# Reviewing a minibinder for the edge strand of 6-carboxy-5,6,7,8-tetrahydropterin synthase

The binder covers an exposed strand of the target, residues V4 to V11, and the loop beside it from V57 to I64. This surface is mixed. V4, V6, L8, V57, M63, I64 and L67 offer greasy patches, while K3, K10, K54, K60 and R121 bring positive charge, with E50 a lone acid among them. The target is 6-carboxy-5,6,7,8-tetrahydropterin synthase from Calditrichota, an enzyme family known for its role in making queuosine precursors.

Target sequence: MKKVQVALSKVFSFSAAHRLHVPEKDQAFNQQIYDKCNNLNGHGHDYYLEISIKGPVNTKTGMIIPLTDFDQAVEKVIAPLDHRHLDHEIDYFKNHRSTGEEIVKYLWQELEKYLGKKLFRLKLWETNNNYFELERID

The binder is a 90-residue minibinder. Its strand 1 pairs backbone to backbone with the target strand, through R2, R4, E6, E8 and E10 opposite V11, S9, A7, Q5 and K3. Its helix 1 lies over the loop and L67.

Starting design: GRARIEVELEDDDVDTDEVVDLLARATEHLIRAEGLEPDTARIRRRLRMGIDALKALRAAFAGVPGVRPSVEFEVADSSIPRIQLVVRRV

Modelled complex:
Amino acid sequence: MKKVQVALSKVFSFSAAHRLHVPEKDQAFNQQIYDKCNNLNGHGHDYYLEISIKGPVNTKTGMIIPLTDFDQAVEKVIAPLDHRHLDHEIDYFKNHRSTGEEIVKYLWQELEKYLGKKLFRLKLWETNNNYFELERID
Amino acid sequence: GRARIEVELEDDDVDTDEVVDLLARATEHLIRAEGLEPDTARIRRRLRMGIDALKALRAAFAGVPGVRPSVEFEVADSSIPRIQLVVRRV
Repeated sequence: MKKVQVALSKVFSFSAAHRLHVPEKDQAFNQQIYDKCNNLNGHGHDYYLEISIKGPVNTKTGMIIPLTDFDQAVEKVIAPLDHRHLDHEIDYFKNHRSTGEEIVKYLWQELEKYLGKKLFRLKLWETNNNYFELERID
Repeated sequence: GRARIEVELEDDDVDTDEVVDLLARATEHLIRAEGLEPDTARIRRRLRMGIDALKALRAAFAGVPGVRPSVEFEVADSSIPRIQLVVRRV
């Protein structure tokens, strides 16, 4: 089957809060409002995360890795984020803005620890119309 | 949760029956993992339809640079997969 390229994608979800980040051009104008909101509650999202793996397929099962291993790896990464404030409770976000770009970068780094080079693509939705994507190009 | 199997072909002479057999194993596994009983005959017919459509799509875009046709088989709350044909510009 070297003539066939196969990827498996699954969608997961988690809920988290994060600080509001002011675009630099608007920073002085809106900073007091953003600071107040960030100090009290932050901003919450229901995140949807599509995780794609790619690699050789086991001809007996049709799977790239055992499905339970895939699901367990993902749960280990997203469970600590679920119902948490990213900037307050996750060490990575103490030194990185909790923007969508940084969140998807964090998820890639953590997921790669379990999935290795099989990790092919992440798509993270903050809203129905706003997503962030990383894809392996090698 | 929703799962998808994305398939691209490297060339057109790949054996459709071999691809369908492989994809059927993956599809049935995903359906059972959701607690549903796969409809094996309907799954294989749906997968064959998707692979045949992908081959036709590749033929339609033959010679067009920067295009990568694929087929996606979506598994979500059903005993058979749904087909989506995708043309990606690269």

Every structure and outcome here is computed, not measured; the binding effects are plausible, but they remain predictions. Each design is compared with the reference, the best design so far, which at first is the starting design.

## D11E, in the loop after strand 1

This edit exchanges one acid for a slightly longer one. Predicted affinity is essentially unchanged, and the reference stays as it is. In the reference, D11 lies against the target's K3 and forms a salt bridge with it. E11 does both as well. The likely reason for the tie is that the negative charge K3 meets is preserved.

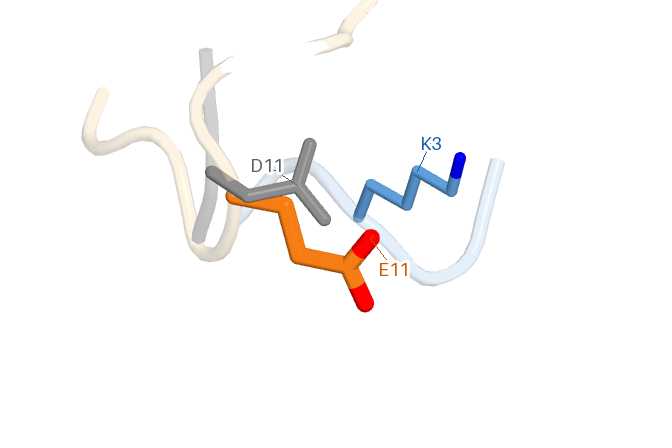
Close-up of D11E beside the target's K3, with the old side chain gray, the new one orange and the target blue. Each close-up shows one of several predicted models, with close polar atoms joined by dashes; the text follows the consensus of the predictions, so the two can differ.

## L22N, on helix 1

Here a greasy side chain facing the target's loop becomes a polar one. The design is inferior by the score, so L22 is kept. L22 rests on the target's V57 and T59; N22 touches G62 instead. Nearby, the binder's R25 loses its hydrogen bond to the backbone of T59, although A26 and L30 pick up new neighbors. A plausible reason is that asparagine is too polar to replace leucine's greasy cover.

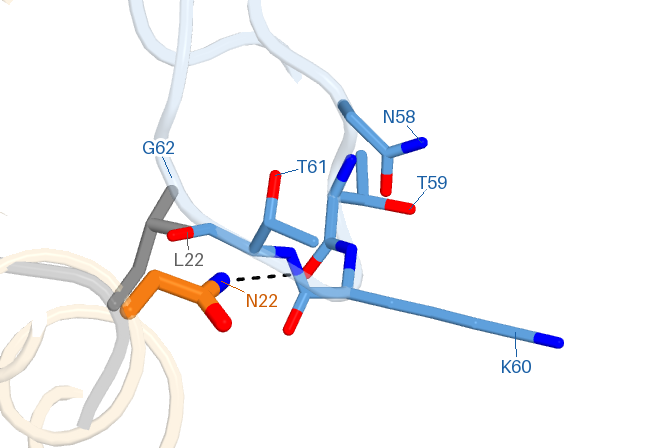
Close-up of L22N near the target's N58, T59, K60, T61 and G62.

## D13F, further along the loop

An acid gives way to a large aromatic ring. The score barely separates this design from the reference, which is retained. D13 forms a salt bridge with the target's K3, whereas F13 finds no lasting partner on the target. The binder's D11 also bridges to K3 in the reference, so the charge at 13 may be partly redundant.

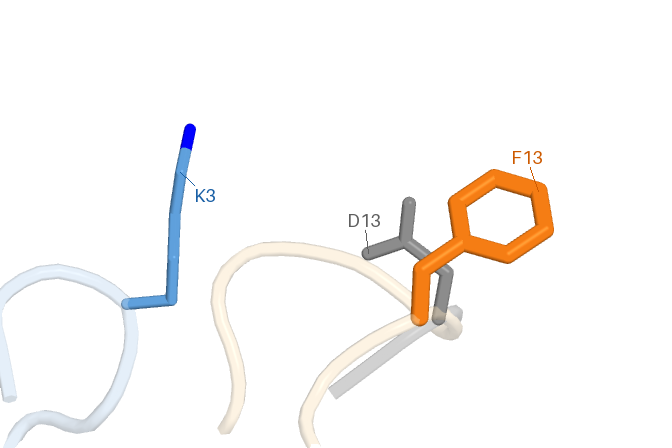
Close-up of D13F and the target's K3.

## H29N, on helix 1

This edit shortens a side chain that faces the target's M63 and L67. Predicted affinity holds level, and H29 remains in the reference. The histidine lies against both of those residues. The asparagine gives up that contact but hydrogen-bonds to the backbone of T61. The polar contact may make up for the lost packing.

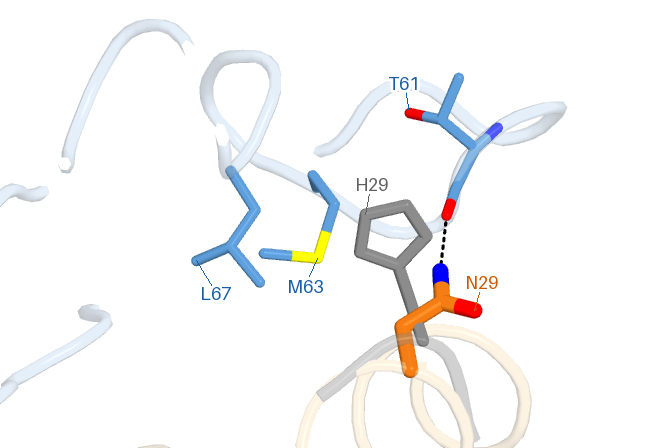
Close-up of H29N with the target's T61, M63 and L67.

## R4P, in the middle of strand 1

A charged residue in the pairing strand becomes proline. Predicted affinity decreases sharply, and the edit is dropped. R4 pairs through its backbone with the target's S9 and forms a salt bridge with E50, despite having the like-charged R121 close by. With P4, the model no longer settles on a trustworthy placement of the binder, so no new contacts can be read. Proline is a poor fit for a pairing strand, which probably explains much of the drop, though the arginine's charge is lost too.

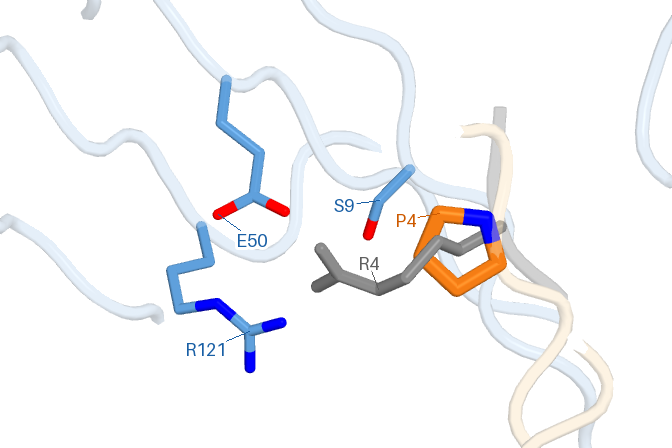
Close-up of R4P with the target's S9, E50 and R121.

## D13W, in the loop again

Position 13 now receives the largest aromatic side chain. The result is a near tie by the score, and D13 stays. As with phenylalanine, the salt bridge to the target's K3 disappears and the new ring makes no stable contact with the target. Two aromatic residues thus give the same answer: this spot appears to offer a ring nothing to rest on, and losing the acid costs little.

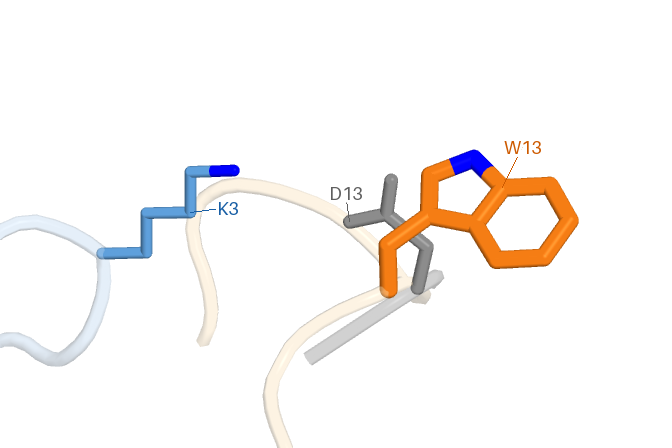
Close-up of D13W and the target's K3.

## E6S, on strand 1

A long acid becomes a small polar residue. Predicted affinity does not move appreciably, so E6 is left in place. E6 pairs through its backbone with the target's A7, while its side chain reaches S9 by a hydrogen bond and R121 by a salt bridge. S6 keeps only the backbone pairing. That suggests the pairing matters more here than the side chain's charge.

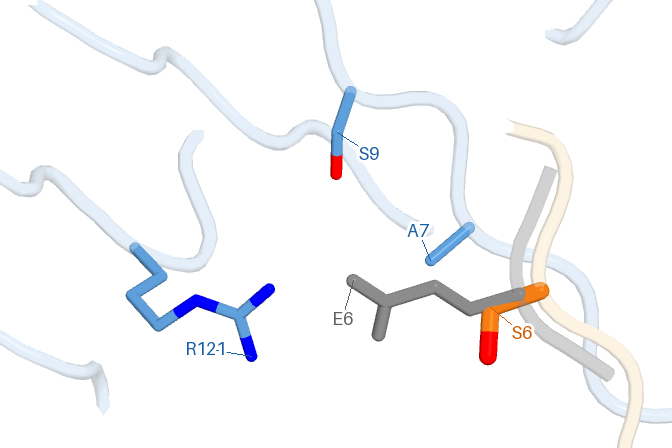
Close-up of E6S with the target's A7, S9 and R121.

## E8Q, on strand 1

This edit removes a negative charge while nearly preserving size. It scores level with the reference, which does not change. Both E8 and Q8 pair through the backbone with the target's Q5, and neither side chain has a listed partner of its own. With the pairing intact, the lost charge seems to matter little.

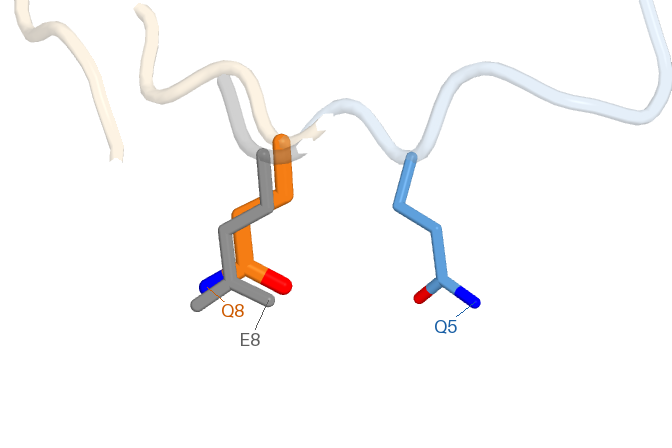
Close-up of E8Q with the target's Q5.

## L22A, on helix 1

Position 22 is revisited, this time with a small greasy residue. The design is again inferior by the score, and L22 survives. A22 touches the target's G62 but no longer covers V57 and T59. The binder's E6 also loses its salt bridge with R121, yet E6S lost the same bridge without a clear penalty. Alanine's small size is therefore the likelier problem: asparagine lacked greasiness, and alanine lacks reach.

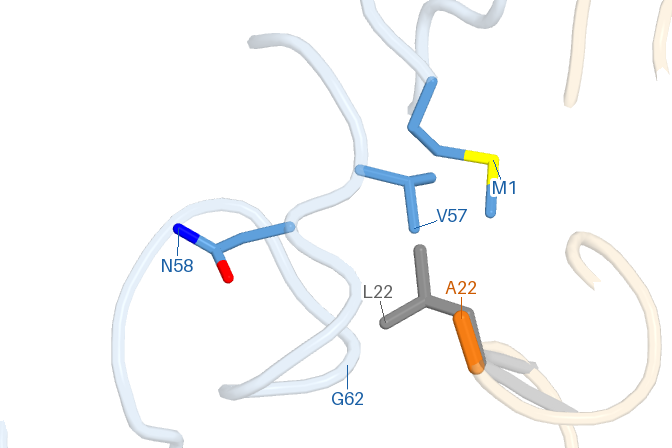
Close-up of L22A with the target's M1, V57, N58 and G62.

## A3Y, on strand 1

A small residue near the start of the strand becomes a large aromatic one with a polar tip. Predicted affinity increases, and Y3 enters the reference. A3 makes only slight contact with the target's S9 and K10. Y3 lies against L8 and K10 and adds a hydrogen bond to K10, while the binder's L30 gains contact with M63. Tyrosine probably helps by pairing a broad ring with a polar group, on a surface that has uses for both.

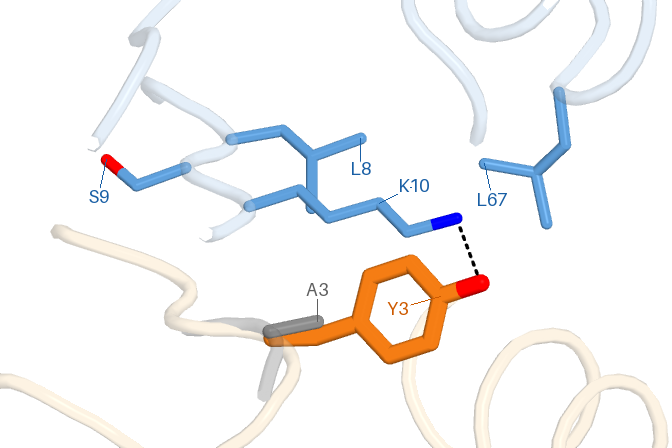
Close-up of A3Y with the target's L8, S9, K10 and L67.

## E18G, at the start of helix 1's contacts

This edit removes an entire side chain. Predicted affinity stays about where it was, and the reference keeps E18. The glutamate rests on the target's M1, and G18 only grazes it. Contact with M1, at the end of the target chain, seems to contribute little.

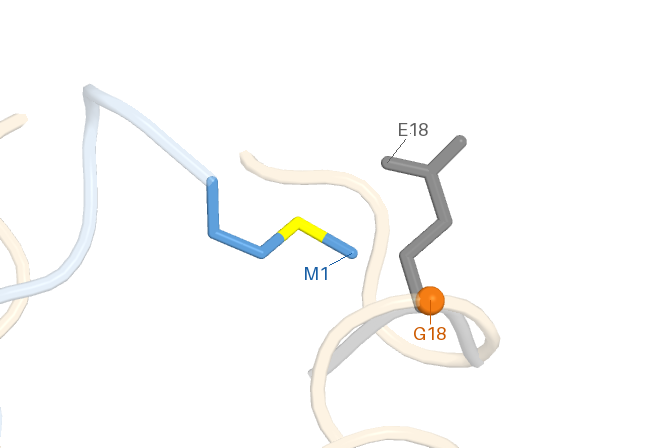
Close-up of E18G with the target's M1.

## P81S, on strand 3

Away from the interface, a proline becomes a small polar residue. The design is superior by the score, so S81 joins Y3 in the reference. Neither P81 nor S81 has a lasting contact with the target, and the only listed change is that the binder's E6 loses its hydrogen bond to S9. The contacts do not explain the gain.

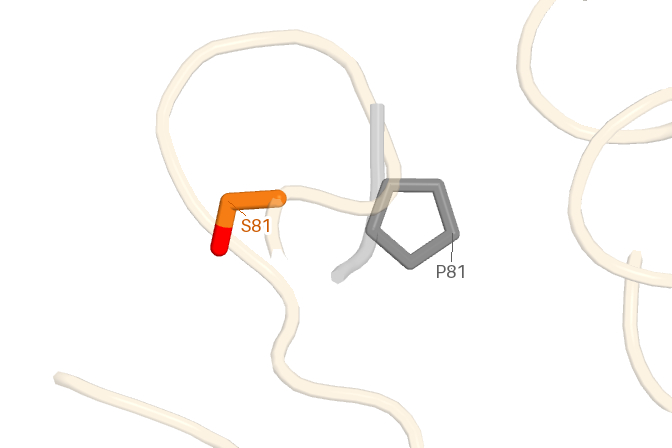
Close-up of P81S, where no target residue is near enough to be drawn.

## V7Q, on strand 1

A greasy strand residue becomes a longer polar one. Predicted affinity falls heavily, and V7 is retained. V7 touches the target's V4 and Q5 only lightly, while Q7 hydrogen-bonds to the backbone of Q5. Around it, E8 and E10 lose their backbone pairing with Q5 and K3, though both gain salt bridges with K54. The broken pairing is the likeliest cause, and the added charge contacts evidently do not compensate.

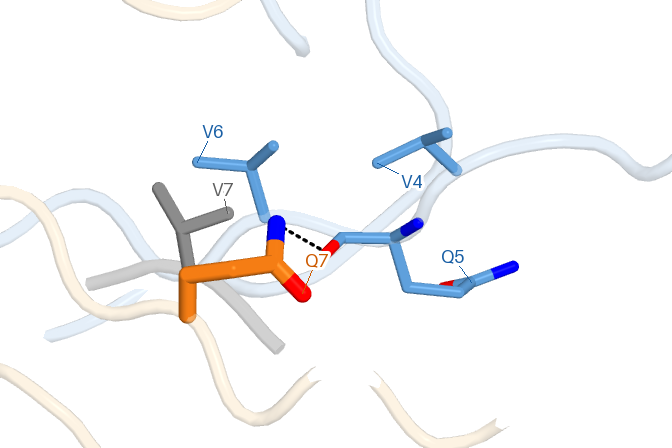
Close-up of V7Q with the target's V4, Q5 and V6.

## A26M, on helix 1

A small residue over the target's loop becomes a long, flexible, greasy one. Predicted affinity increases, and M26 is carried forward with Y3 and S81. A26 touches only G62. M26 reaches V6, V57, G62, M63 and I64, and the binder's L23 gains contact with V6. The gain fits a larger greasy side chain covering a largely greasy patch.

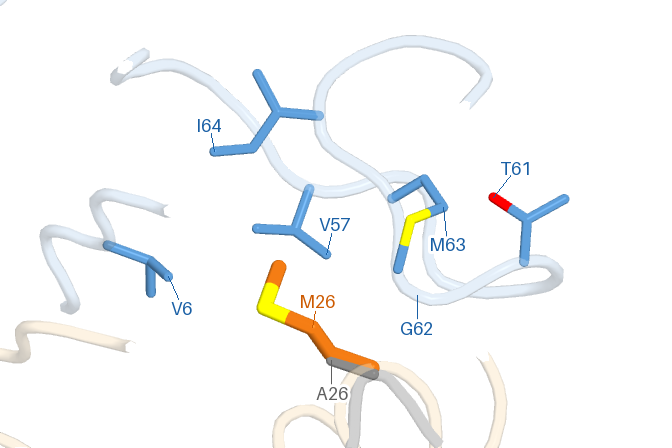
Close-up of A26M with the target's V6, V57, T61, G62, M63 and I64.

## H29Q, on helix 1

Position 29 is tested with a longer polar residue. The score shows no real difference, and H29 stays. In the current reference, H29 hydrogen-bonds to the backbone of T61 and rests on M63; Q29 does the same. Matching contacts fit a matching result, as if this site accepts several polar side chains.

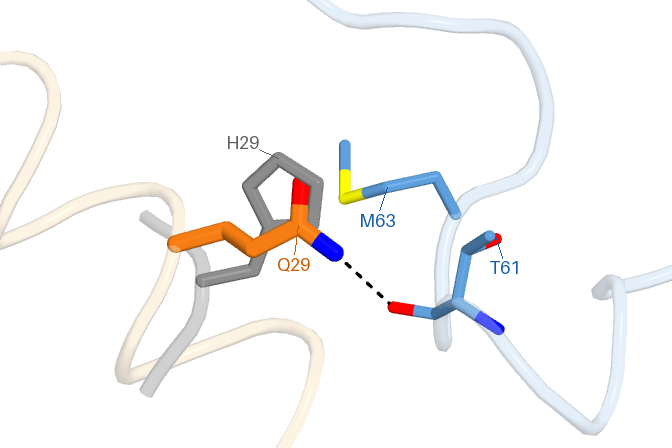
Close-up of H29Q with the target's T61 and M63.

## M26N, on helix 1

The methionine is replaced by a short polar residue. This design is far inferior by the score, and M26 is kept. N26 hydrogen-bonds to the backbone of G62 and stays against it, but loses V6, V57, M63 and I64. Elsewhere, R2 loses its backbone pairing with V11, and L9 and L23 lose their greasy contacts. Lost greasy cover is a likely contributor, although the wider disturbance makes its share uncertain.

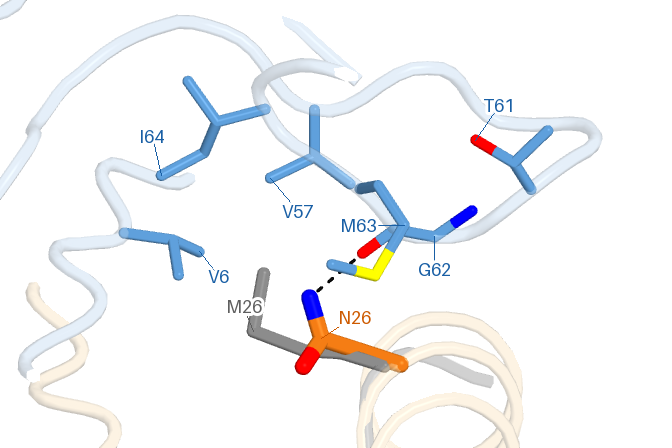
Close-up of M26N with the target's V6, V57, T61, G62, M63 and I64.

## The design that stands

The best design carries A3Y, P81S and A26M, and its predicted affinity is far above that of the starting design.

Final design: GRYRIEVELEDDDVDTDEVVDLLARMTEHLIRAEGLEPDTARIRRRLRMGIDALKALRAAFAGVPGVRPSVEFEVADSSISRIQLVVRRV

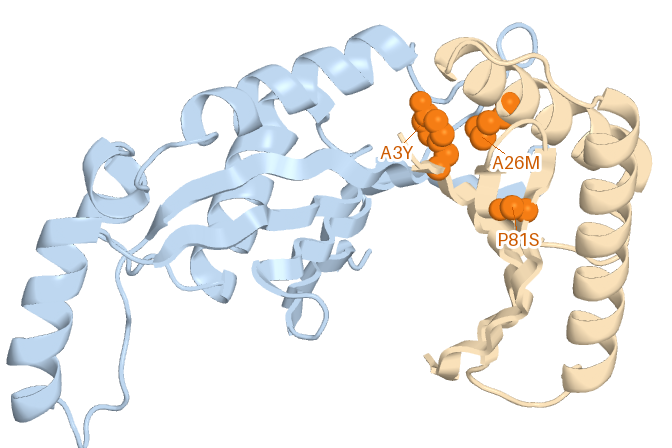
The whole final complex, with the target pale blue, the binder pale orange and the side chains changed from the start shown as orange spheres.

## What this target wants from a binder

The predictions favor an unbroken strand laid along V4 to V11. Proline at position 4 and glutamine at 7 both fare badly, so edits there should protect the backbone pairing first. The side chains at 6 and 8 look more tolerant, since serine and glutamine respectively change little.

Over the loop, helix 1 should present greasy bulk. Position 22 favors leucine over asparagine or alanine, and position 26 favors methionine over alanine or asparagine. At 3, tyrosine is preferred to alanine, with L8 and K10 as its partners.

Position 29 tolerates histidine, asparagine or glutamine. An acid at 11 suits K3, though only acids were tried there; at 13 the acid appears dispensable. Serine at 81 is favored for reasons the contacts leave open. Above all, the predictions advise against trading greasy cover or strand pairing for a new polar contact.